# A nanobody against a lipocalin-like protein from Larkinella arboricola

The starting design is a nanobody that sets its CDR3 loop against the strands of a lipocalin-like protein from Larkinella arboricola, with CDR1 beside a helix and CDR2 beside a loop. All structures and changes in binding described here come from computation, and none has been checked by experiment.

Target sequence: MRDIDFINRQYEVSYNIDSTKGMDSARIAGLLNAKTVLNFLEGGQGTVHTQWGMVSKDSSFNWKLQEDQLVINDQSYTVEKLFKGYKLKSDAEMLIFRQQP

Starting nanobody: QVQLQESGGGLVQPGGSLRLSCAASGDTYLILTMGWYRQSPGKQRELVATITRRGNPNHVYSVKGRFTISRENAKNAWYLQMNSLKPEDTGVYYCHARLYYFLTSWGQGTQVTVSS

Computed backbone of the complex, before any changes:
């Protein structure tokens, strides 16, 4: 797993339902209805676009690869390659990155 | 939306103790990781400690053994117990939350001054 595998690529983020354990169904549906897209850039930088219907927010993040882990804003994830994306796991959550066209 | 409010800062002599509190309100179910940062005079804001939803704490080397982060899930609150305080610990302490959607929330900060 190398920096070039991420640079200039975009991923839509999906949350695994188990990572939302302890939430009611309305809150889970809220999480699933938001669209979050990460854009990985050179120099360990990235941007996030999150959209809830007609409302959206842009923000930024830092990232690096360290050993076999992807670190985003001080959070380490173990990474498993999928067909067109990655499965990321931490002690706080589990995510699916789905590669965008 | 998640709002954070710190309390517990103040003036203390070297070797003393303080306990900082952070209360979260709003959509607190969005919180994944809770934490504390500080900004000392003339320096950049730096991480001090974090604790996850599962209760796993992490402290930076400079505060290990002196500071302890803890949380109270039922109250949507987390705490920083600061013991054996040194003048170098002086600064503004910010509570911090990492949220779903790669969002963050910050408190406004509370001053901690360690002076003889």
């Amino acid at each position: 797993m190398r920096d070039i595998d991420f640079i200039n690529r975009q991923y839509e983020v999906s949350y695994n339902i188990d990572s939302t354990k302890g939430m009611d169904s309305a809150r889970i549906a809220g999480l699933l209805n938001a669209k979050t897209v990460l854009n990985f850039l050179e120099g360990g930088q990235g941007t996030v676009h999150t959209q809830w219907g007609m409302v959206s927010k842009d923000s930024s993040f830092n990232w690096k690869l360290q050993e076999d882990q992807l670190v985003i804003n001080d959070q380490s994830y173990t990474v498993e390659k999928l067909f067109k994306g990655y499965k990321l796991k931490s002690d706080a959550e589990m995510l699916i990155f789905r590669q965008q066209p | 939306q998640v709002q954070l409010q710190e309390s517990g800062g103040g003036l203390v002599q070297p070797g003393g103790s303080l306990r900082l509190s952070c209360a979260a309100s709003g959509d607190t179910y969005l919180i994944l990781t809770m934490g504390w940062y500080r900004q000392s005079p003339g320096k950049q804001r730096e991480l001090v400690a974090t604790i996850t939803r599962r209760g796993n704490p992490n402290h930076v080397y400079s505060v290990k053994g002196r500071f302890t982060i803890s949380r109270e899930n039922a109250k949507n609150a987390w705490y920083l117990q600061m013991n054996s305080l040194k003048p170098e610990d002086t600064g503004v302490y910010y509570c911090h939350a990492r949220l779903y959607y790669f969002l963050t929330s910050w408190g406004q900060g509370t001053q901690v001054t360690v002076s003889s």

Residues are numbered sequentially along each chain, without an antibody numbering scheme. Mutations are always in the binder.

In CDR3, F102 sits in a hydrophobic pocket formed by target V13, L38, V48, I72, L95 and F97. Beside it, Y100 and Y101 cover target Y15 and L31, L103 rests on target W52 and K57, and R98 forms a salt bridge with target E93. Farther out, CDR1 meets target M23 and R27, CDR2 touches target D91, and framework residue Y37 hydrogen-bonds to target D74.

## The CDR1 contact and the flanks of CDR3

The first mutation is Y29→W, in CDR1, where the tyrosine lies against target M23 and R27. When it is introduced, predicted binding improves. Tryptophan keeps the same partners, and its broader ring probably covers more of the methionine and the arginine's aliphatic stem. Although Y101 loses its packing on target Y15, and L103 on target W52, this mutant becomes the best design so far.

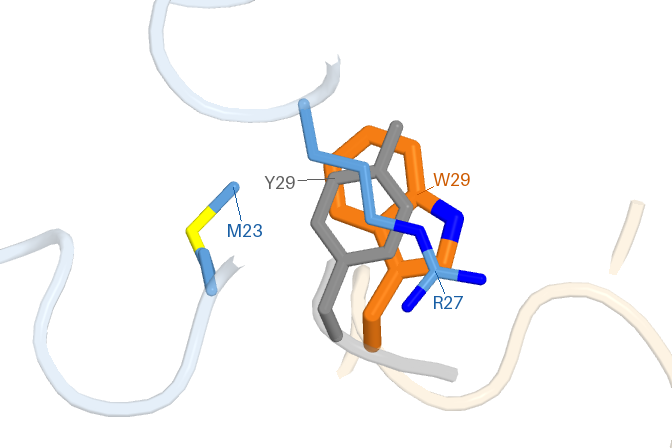
Y29→W beside target M23 and R27, with the old side chain in gray, the new one in orange and target residues in blue. Dashes in these pictures mark polar contacts in a single prediction; the description keeps to bonds found in a majority of the models.

The next mutant is N56→I + Y100→L + L103→N + T104→Q. Y100 packs on target Y15, M23 and L31 and hydrogen-bonds to the backbone of S19, while L103 leans on target K57. N56 and T104 only graze target D91 and N73, respectively. With these mutations, computed affinity falls. L100 gives up target M23 and S19, N103 scarcely reaches K57, Q104 has no steady partner, and I56 remains marginal. Thinner packing around CDR3 is a plausible cause, though no one mutation can be blamed.

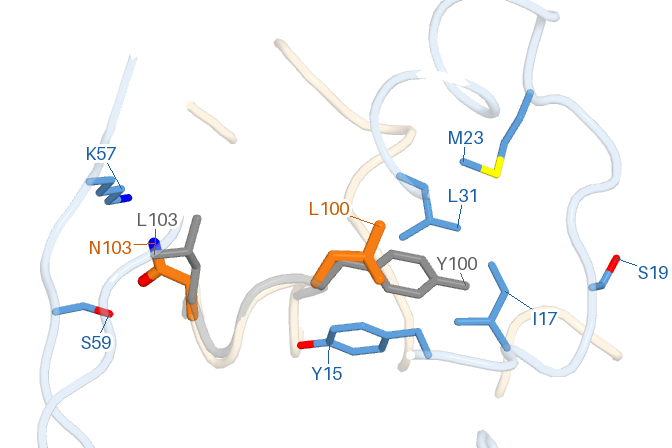
Y100→L and L103→N among target Y15, S19, M23, L31 and K57.

W29→Y + R98→S restores the tyrosine at target M23 and R27 and replaces an arginine that hydrogen-bonds to target Q75 and Y77 and pairs with E93. Predicted binding after the change is weaker. S98 finds no lasting contact, and new hydrogen bonds from binder T52 and N56 to target D91 apparently do not compensate. Since the mutant also undoes the earlier gain at position 29, the cost of serine itself is uncertain.

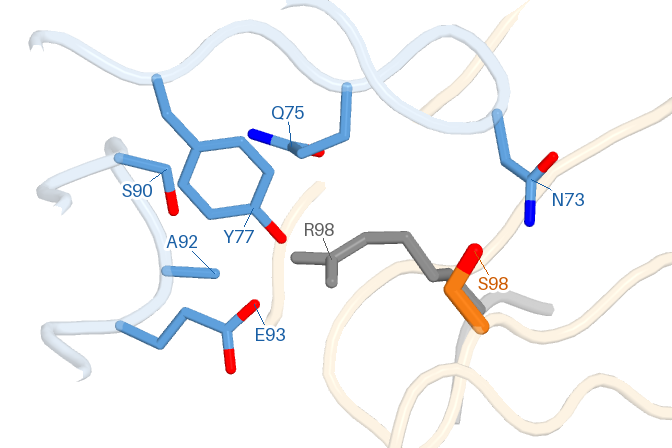
R98→S near target N73, Q75, Y77 and E93.

## CDR2 and the hydrophobic pocket

N56→S shortens a CDR2 residue that only brushes target D91. Incorporating it is predicted to leave affinity about the same. Serine makes no steady contact, and Y100 loses its hydrogen bond to the backbone of target S19, so neither interaction seems to matter much. The asparagine stays.

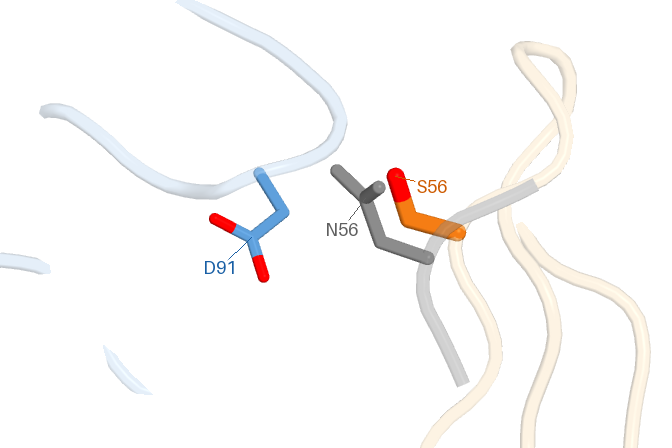
N56→S beside target D91.

R53→D + R98→H + F102→Y + L103→D alters the pocket-filling phenylalanine, the arginine paired with target E93 and the leucine on target K57, along with R53, which skims target S19, K21 and M23. Against the target, this mutant is predicted to perform far worse than the best design so far. It cannot be placed reliably, so there are no new contacts to interpret. Burying a tyrosine hydroxyl among hydrophobic side chains could be costly, but any of the other mutations may contribute.

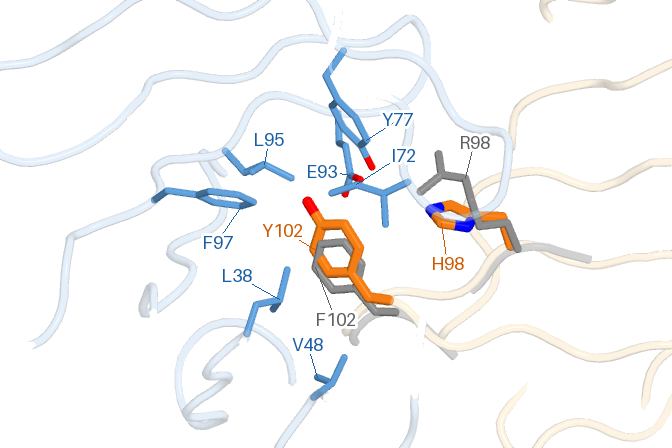
F102→Y and R98→H with target L38, V48, I72, Y77, E93, L95 and F97.

T52→W enlarges a CDR2 residue that sits against target D91 and A92. The model indicates a much weaker interface, with no dependable binding arrangement. This mutation acts alone, and the likely explanation is steric: a space that suits threonine may have no room for an indole ring.

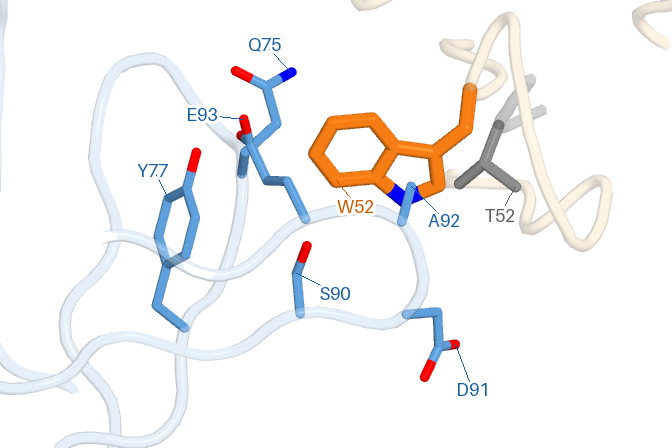
T52→W beside target Q75, Y77, D91, A92 and E93.

## CDR3 and the residues around it

W29→Y + L103→G returns tyrosine to the site at target M23 and R27 and removes the side chain resting on target K57. When the pair is introduced, predicted binding declines sharply, and no clear pose emerges. The mutant differs from the starting design only by the glycine, which points to position 103. Glycine offers no side-chain packing and may also make CDR3 too flexible.

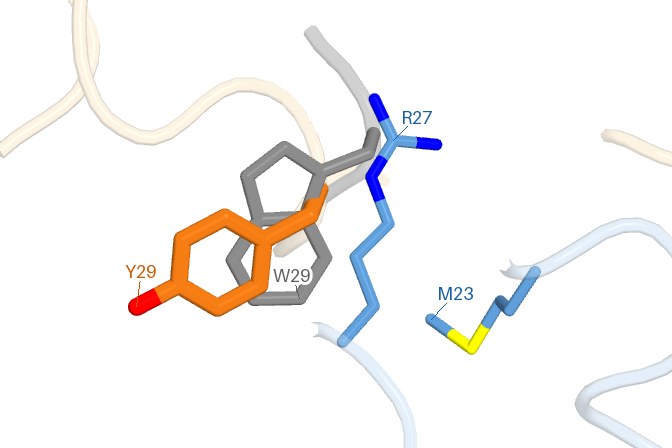
W29→Y beside target M23 and R27.

W29→Q + Y101→M replaces two aromatic residues. W29 covers target M23 and R27, while Y101 packs on target L31, A34, T50 and W52 and hydrogen-bonds to the backbones of G30 and L31. Computed affinity drops steeply. Q29 trades target R27 for hydrogen bonds to D24. M101 keeps the packing partners and a main-chain bond to target Y15, but has no hydroxyl to offer G30 and L31. Binder R98 and L103 also lose contacts. Flexible chains may be poor substitutes for flat rings here, though the two effects cannot be separated.

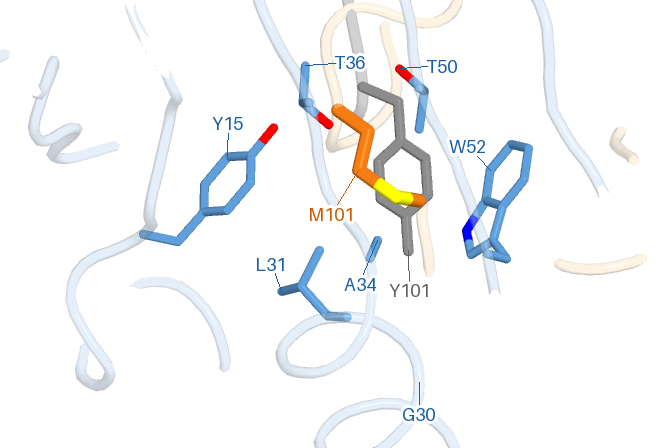
Y101→M among target Y15, G30, L31, A34, T50 and W52.

In T33→D + T52→R + R98→S + L103→F, the CDR1 residue T33 lightly touches target Q75 and A92. The other positions contact target D91 and A92, the polar group of Q75, Y77 and E93, and K57, respectively. Predicted binding after these mutations is greatly reduced, and the complex has no trustworthy geometry. Arginine at position 52 may crowd the site, as suspected for tryptophan, but the cause is unresolved.

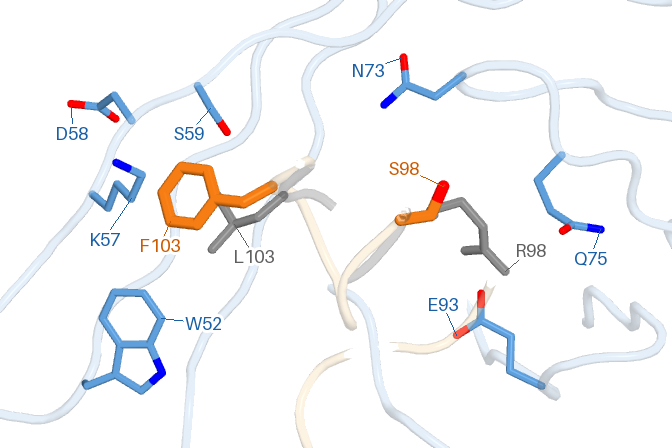
L103→F and R98→S, laid onto the earlier design's pose, with target W52, K57, N73, Q75 and E93.

R98→N changes only the arginine that engages target Q75, Y77 and E93. Incorporating it is expected to boost affinity, and it is carried forward. Asparagine gives up those partners and hydrogen-bonds to the backbone of target N73. Binder T33 gains a hydrogen bond to target Q75, and R54 to the backbone of target D91, while Y101 loses its bond to target G30. The salt bridge is evidently dispensable. A compact amide may let the loops settle better while still reaching a partner, which serine did not.

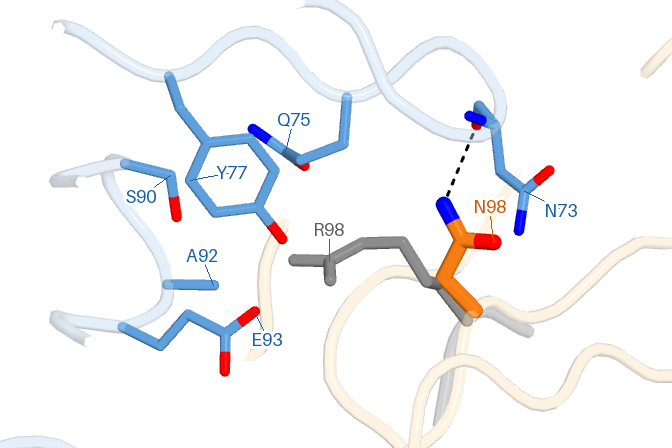
R98→N near target N73, Q75, Y77 and E93.

R53→F + R54→F + Y101→L + L103→Q removes the arginines bonded to the backbones of target K21 and D91. It also replaces the leucine on target K57 and the tyrosine that spans target L31, A34, T50 and W52, now with a hydrogen bond to that tryptophan. This mutant is predicted to bind far less well than the best design so far. Both phenylalanines pack on target K21, and Q103 hydrogen-bonds to K57, but L101 packs only on Y15 and T50. Its reduced reach may contribute, as may the lost CDR2 hydrogen bonds.

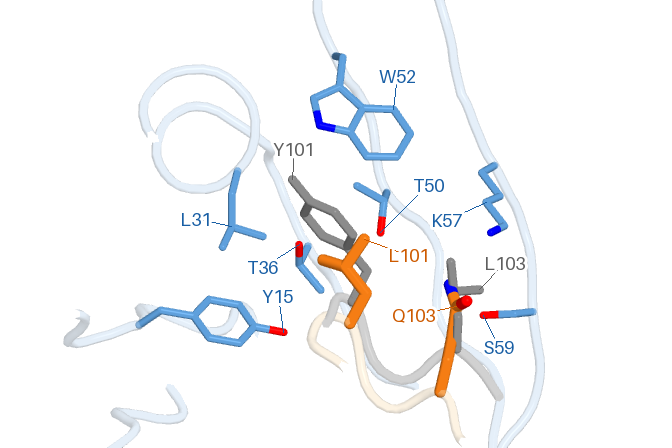
Y101→L and L103→Q with target Y15, L31, T50, W52 and K57.

## Target K57, the D91 loop and the surface between

L103→E puts an acid in place of the leucine lying on target K57. In the model, the strength of the interface is essentially unchanged. Glutamate keeps the packing and adds a salt bridge to the lysine, a gain perhaps offset by the cost of stripping water from both charges. Leucine is retained.

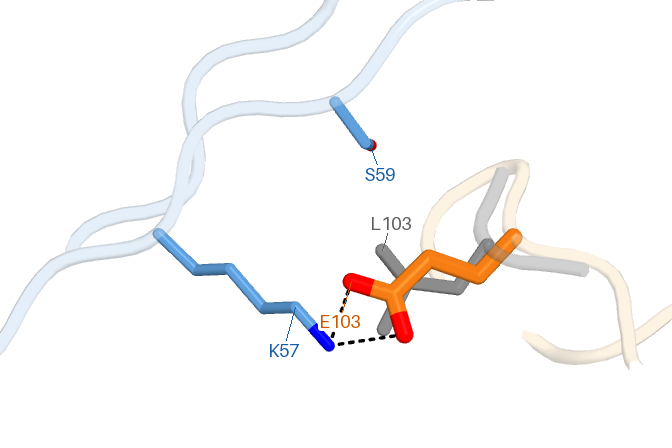
L103→E beside target K57 and S59.

R54→G removes the CDR2 side chain at a position that hydrogen-bonds to the backbone of target D91. When it is introduced, predicted binding holds steady. Glycine has no stable contact and T33 loses its bond to target Q75, but T52 gains packing on target A92, and Y101 bonds to the backbones of target G30 and L31. These shifts may cancel, and the mutant is not adopted.

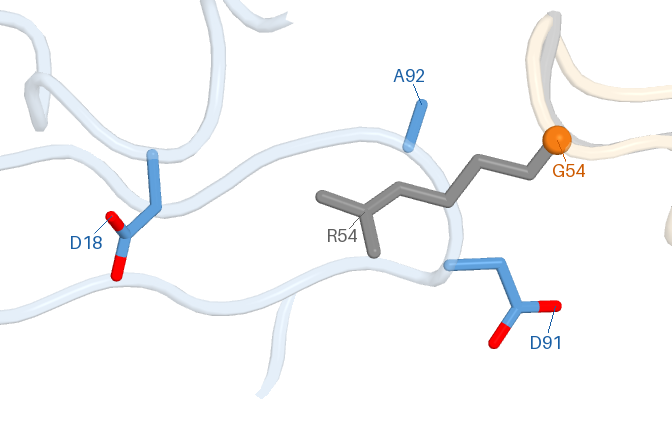
R54→G near target D18, D91 and A92.

Y101→T shrinks the residue stretched across target L31, A34, T50 and W52. With this mutation, computed affinity falls. Threonine preserves the main-chain hydrogen bond to target Y15 but packs only on T50. Methionine and leucine also kept that bond in mutants with weaker predicted binding, which suggests that the tyrosine side chain supplies something the backbone cannot.

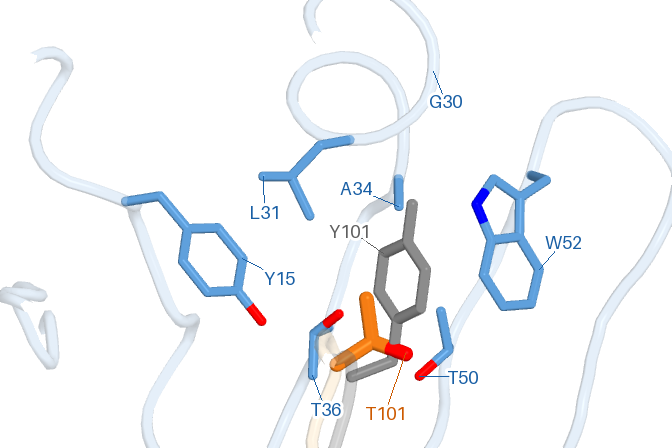
Y101→T among target Y15, L31, A34, T50 and W52.

T33→V + L103→E replaces the threonine hydrogen-bonded to target Q75 and the leucine on target K57. Predicted binding after the pair is improved, and both are kept. V33 only brushes target Q75 and A92, while E103 again pairs with K57. Binder F102 gains packing on target T36 and a main-chain bond to N73, and T52 gains target A92, although R54 loses D91 and Y101 loses A34. Because glutamate alone made little difference, valine probably matters, by itself or in combination, perhaps by letting CDR3 seat more closely.

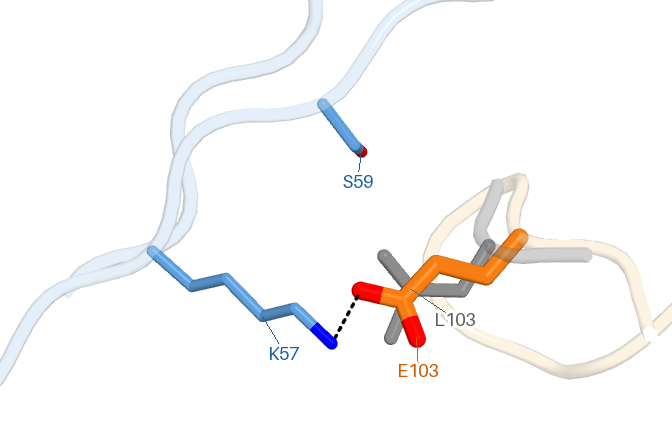
L103→E with target K57 and S59.

R54→G + N56→S + P57→T + N58→K remodels CDR2. R54 now lies near the like charge of target K21, N56 packs on target D91, and binder P57 and N58 have no steady partners. Incorporating the set is predicted to raise affinity, and it is adopted. K58 packs on target D91 and forms a salt bridge with it, while R53 gains packing on target T20. G54 and T57 make no steady contact, and S56 very little. The new ion pair and relief of repulsion are plausible reasons, but neither is isolated, and R54→G and N56→S each had little effect in earlier designs.

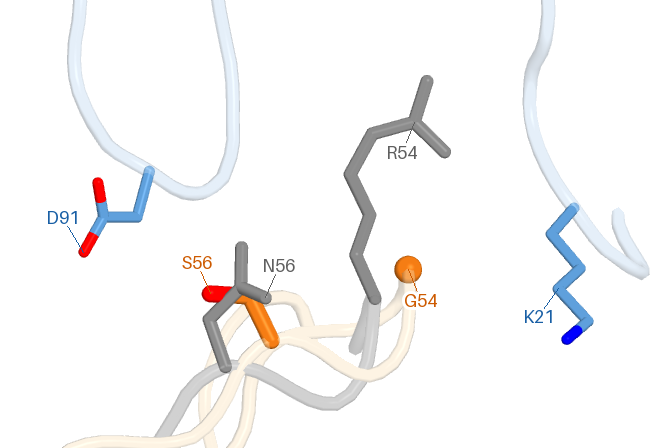
R54→G and N56→S near target K21 and D91.

## The whole interface

This last mutant is the best design overall. It carries Y29→W + T33→V + R54→G + N56→S + P57→T + N58→K + R98→N + L103→E. Its interface is modelled with confidence, and its predicted binding is far better than that of the starting design.

Final nanobody: QVQLQESGGGLVQPGGSLRLSCAASGDTWLILVMGWYRQSPGKQRELVATITRGGSTKHVYSVKGRFTISRENAKNAWYLQMNSLKPEDTGVYYCHANLYYFETSWGQGTQVTVSS

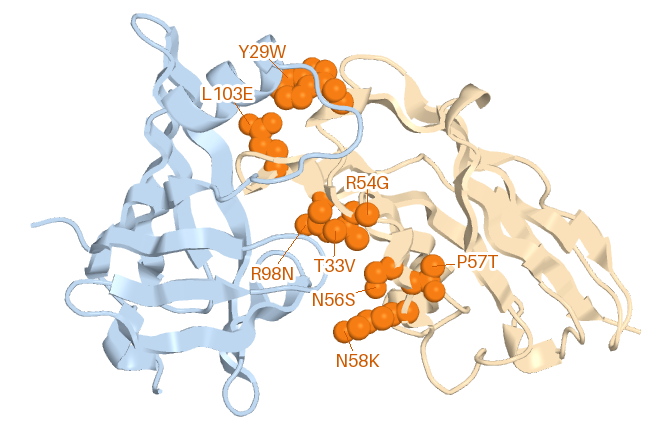
The final complex, with the target in pale blue, the binder in pale orange and the side chains that differ from the start as orange spheres.

The predictions favor an aromatic CDR3 core: Y100 on target Y15, M23 and L31, Y101 across target L31, T50 and W52, and F102 in the hydrophobic pocket. The evidence is most direct for Y101, since the other two were changed only alongside further mutations. In CDR1, tryptophan is preferred to tyrosine over target M23 and R27.

Around this core, the predictions favor asparagine at binder position 98, within reach of the backbone of target N73, and a small residue at 52. Position 103 accepts leucine or glutamate against target K57, with glutamate appearing in the best design together with valine at 33. CDR2 appears to do well with a lysine facing target D91 and without a positive charge at position 54, close to target K21.

They argue against bulk at binder position 52, glycine at 103 and smaller, non-aromatic residues at 101. They also favor judging each salt bridge by its surroundings, since adding one leaves predicted binding unchanged at one site and losing one accompanies an improvement at another.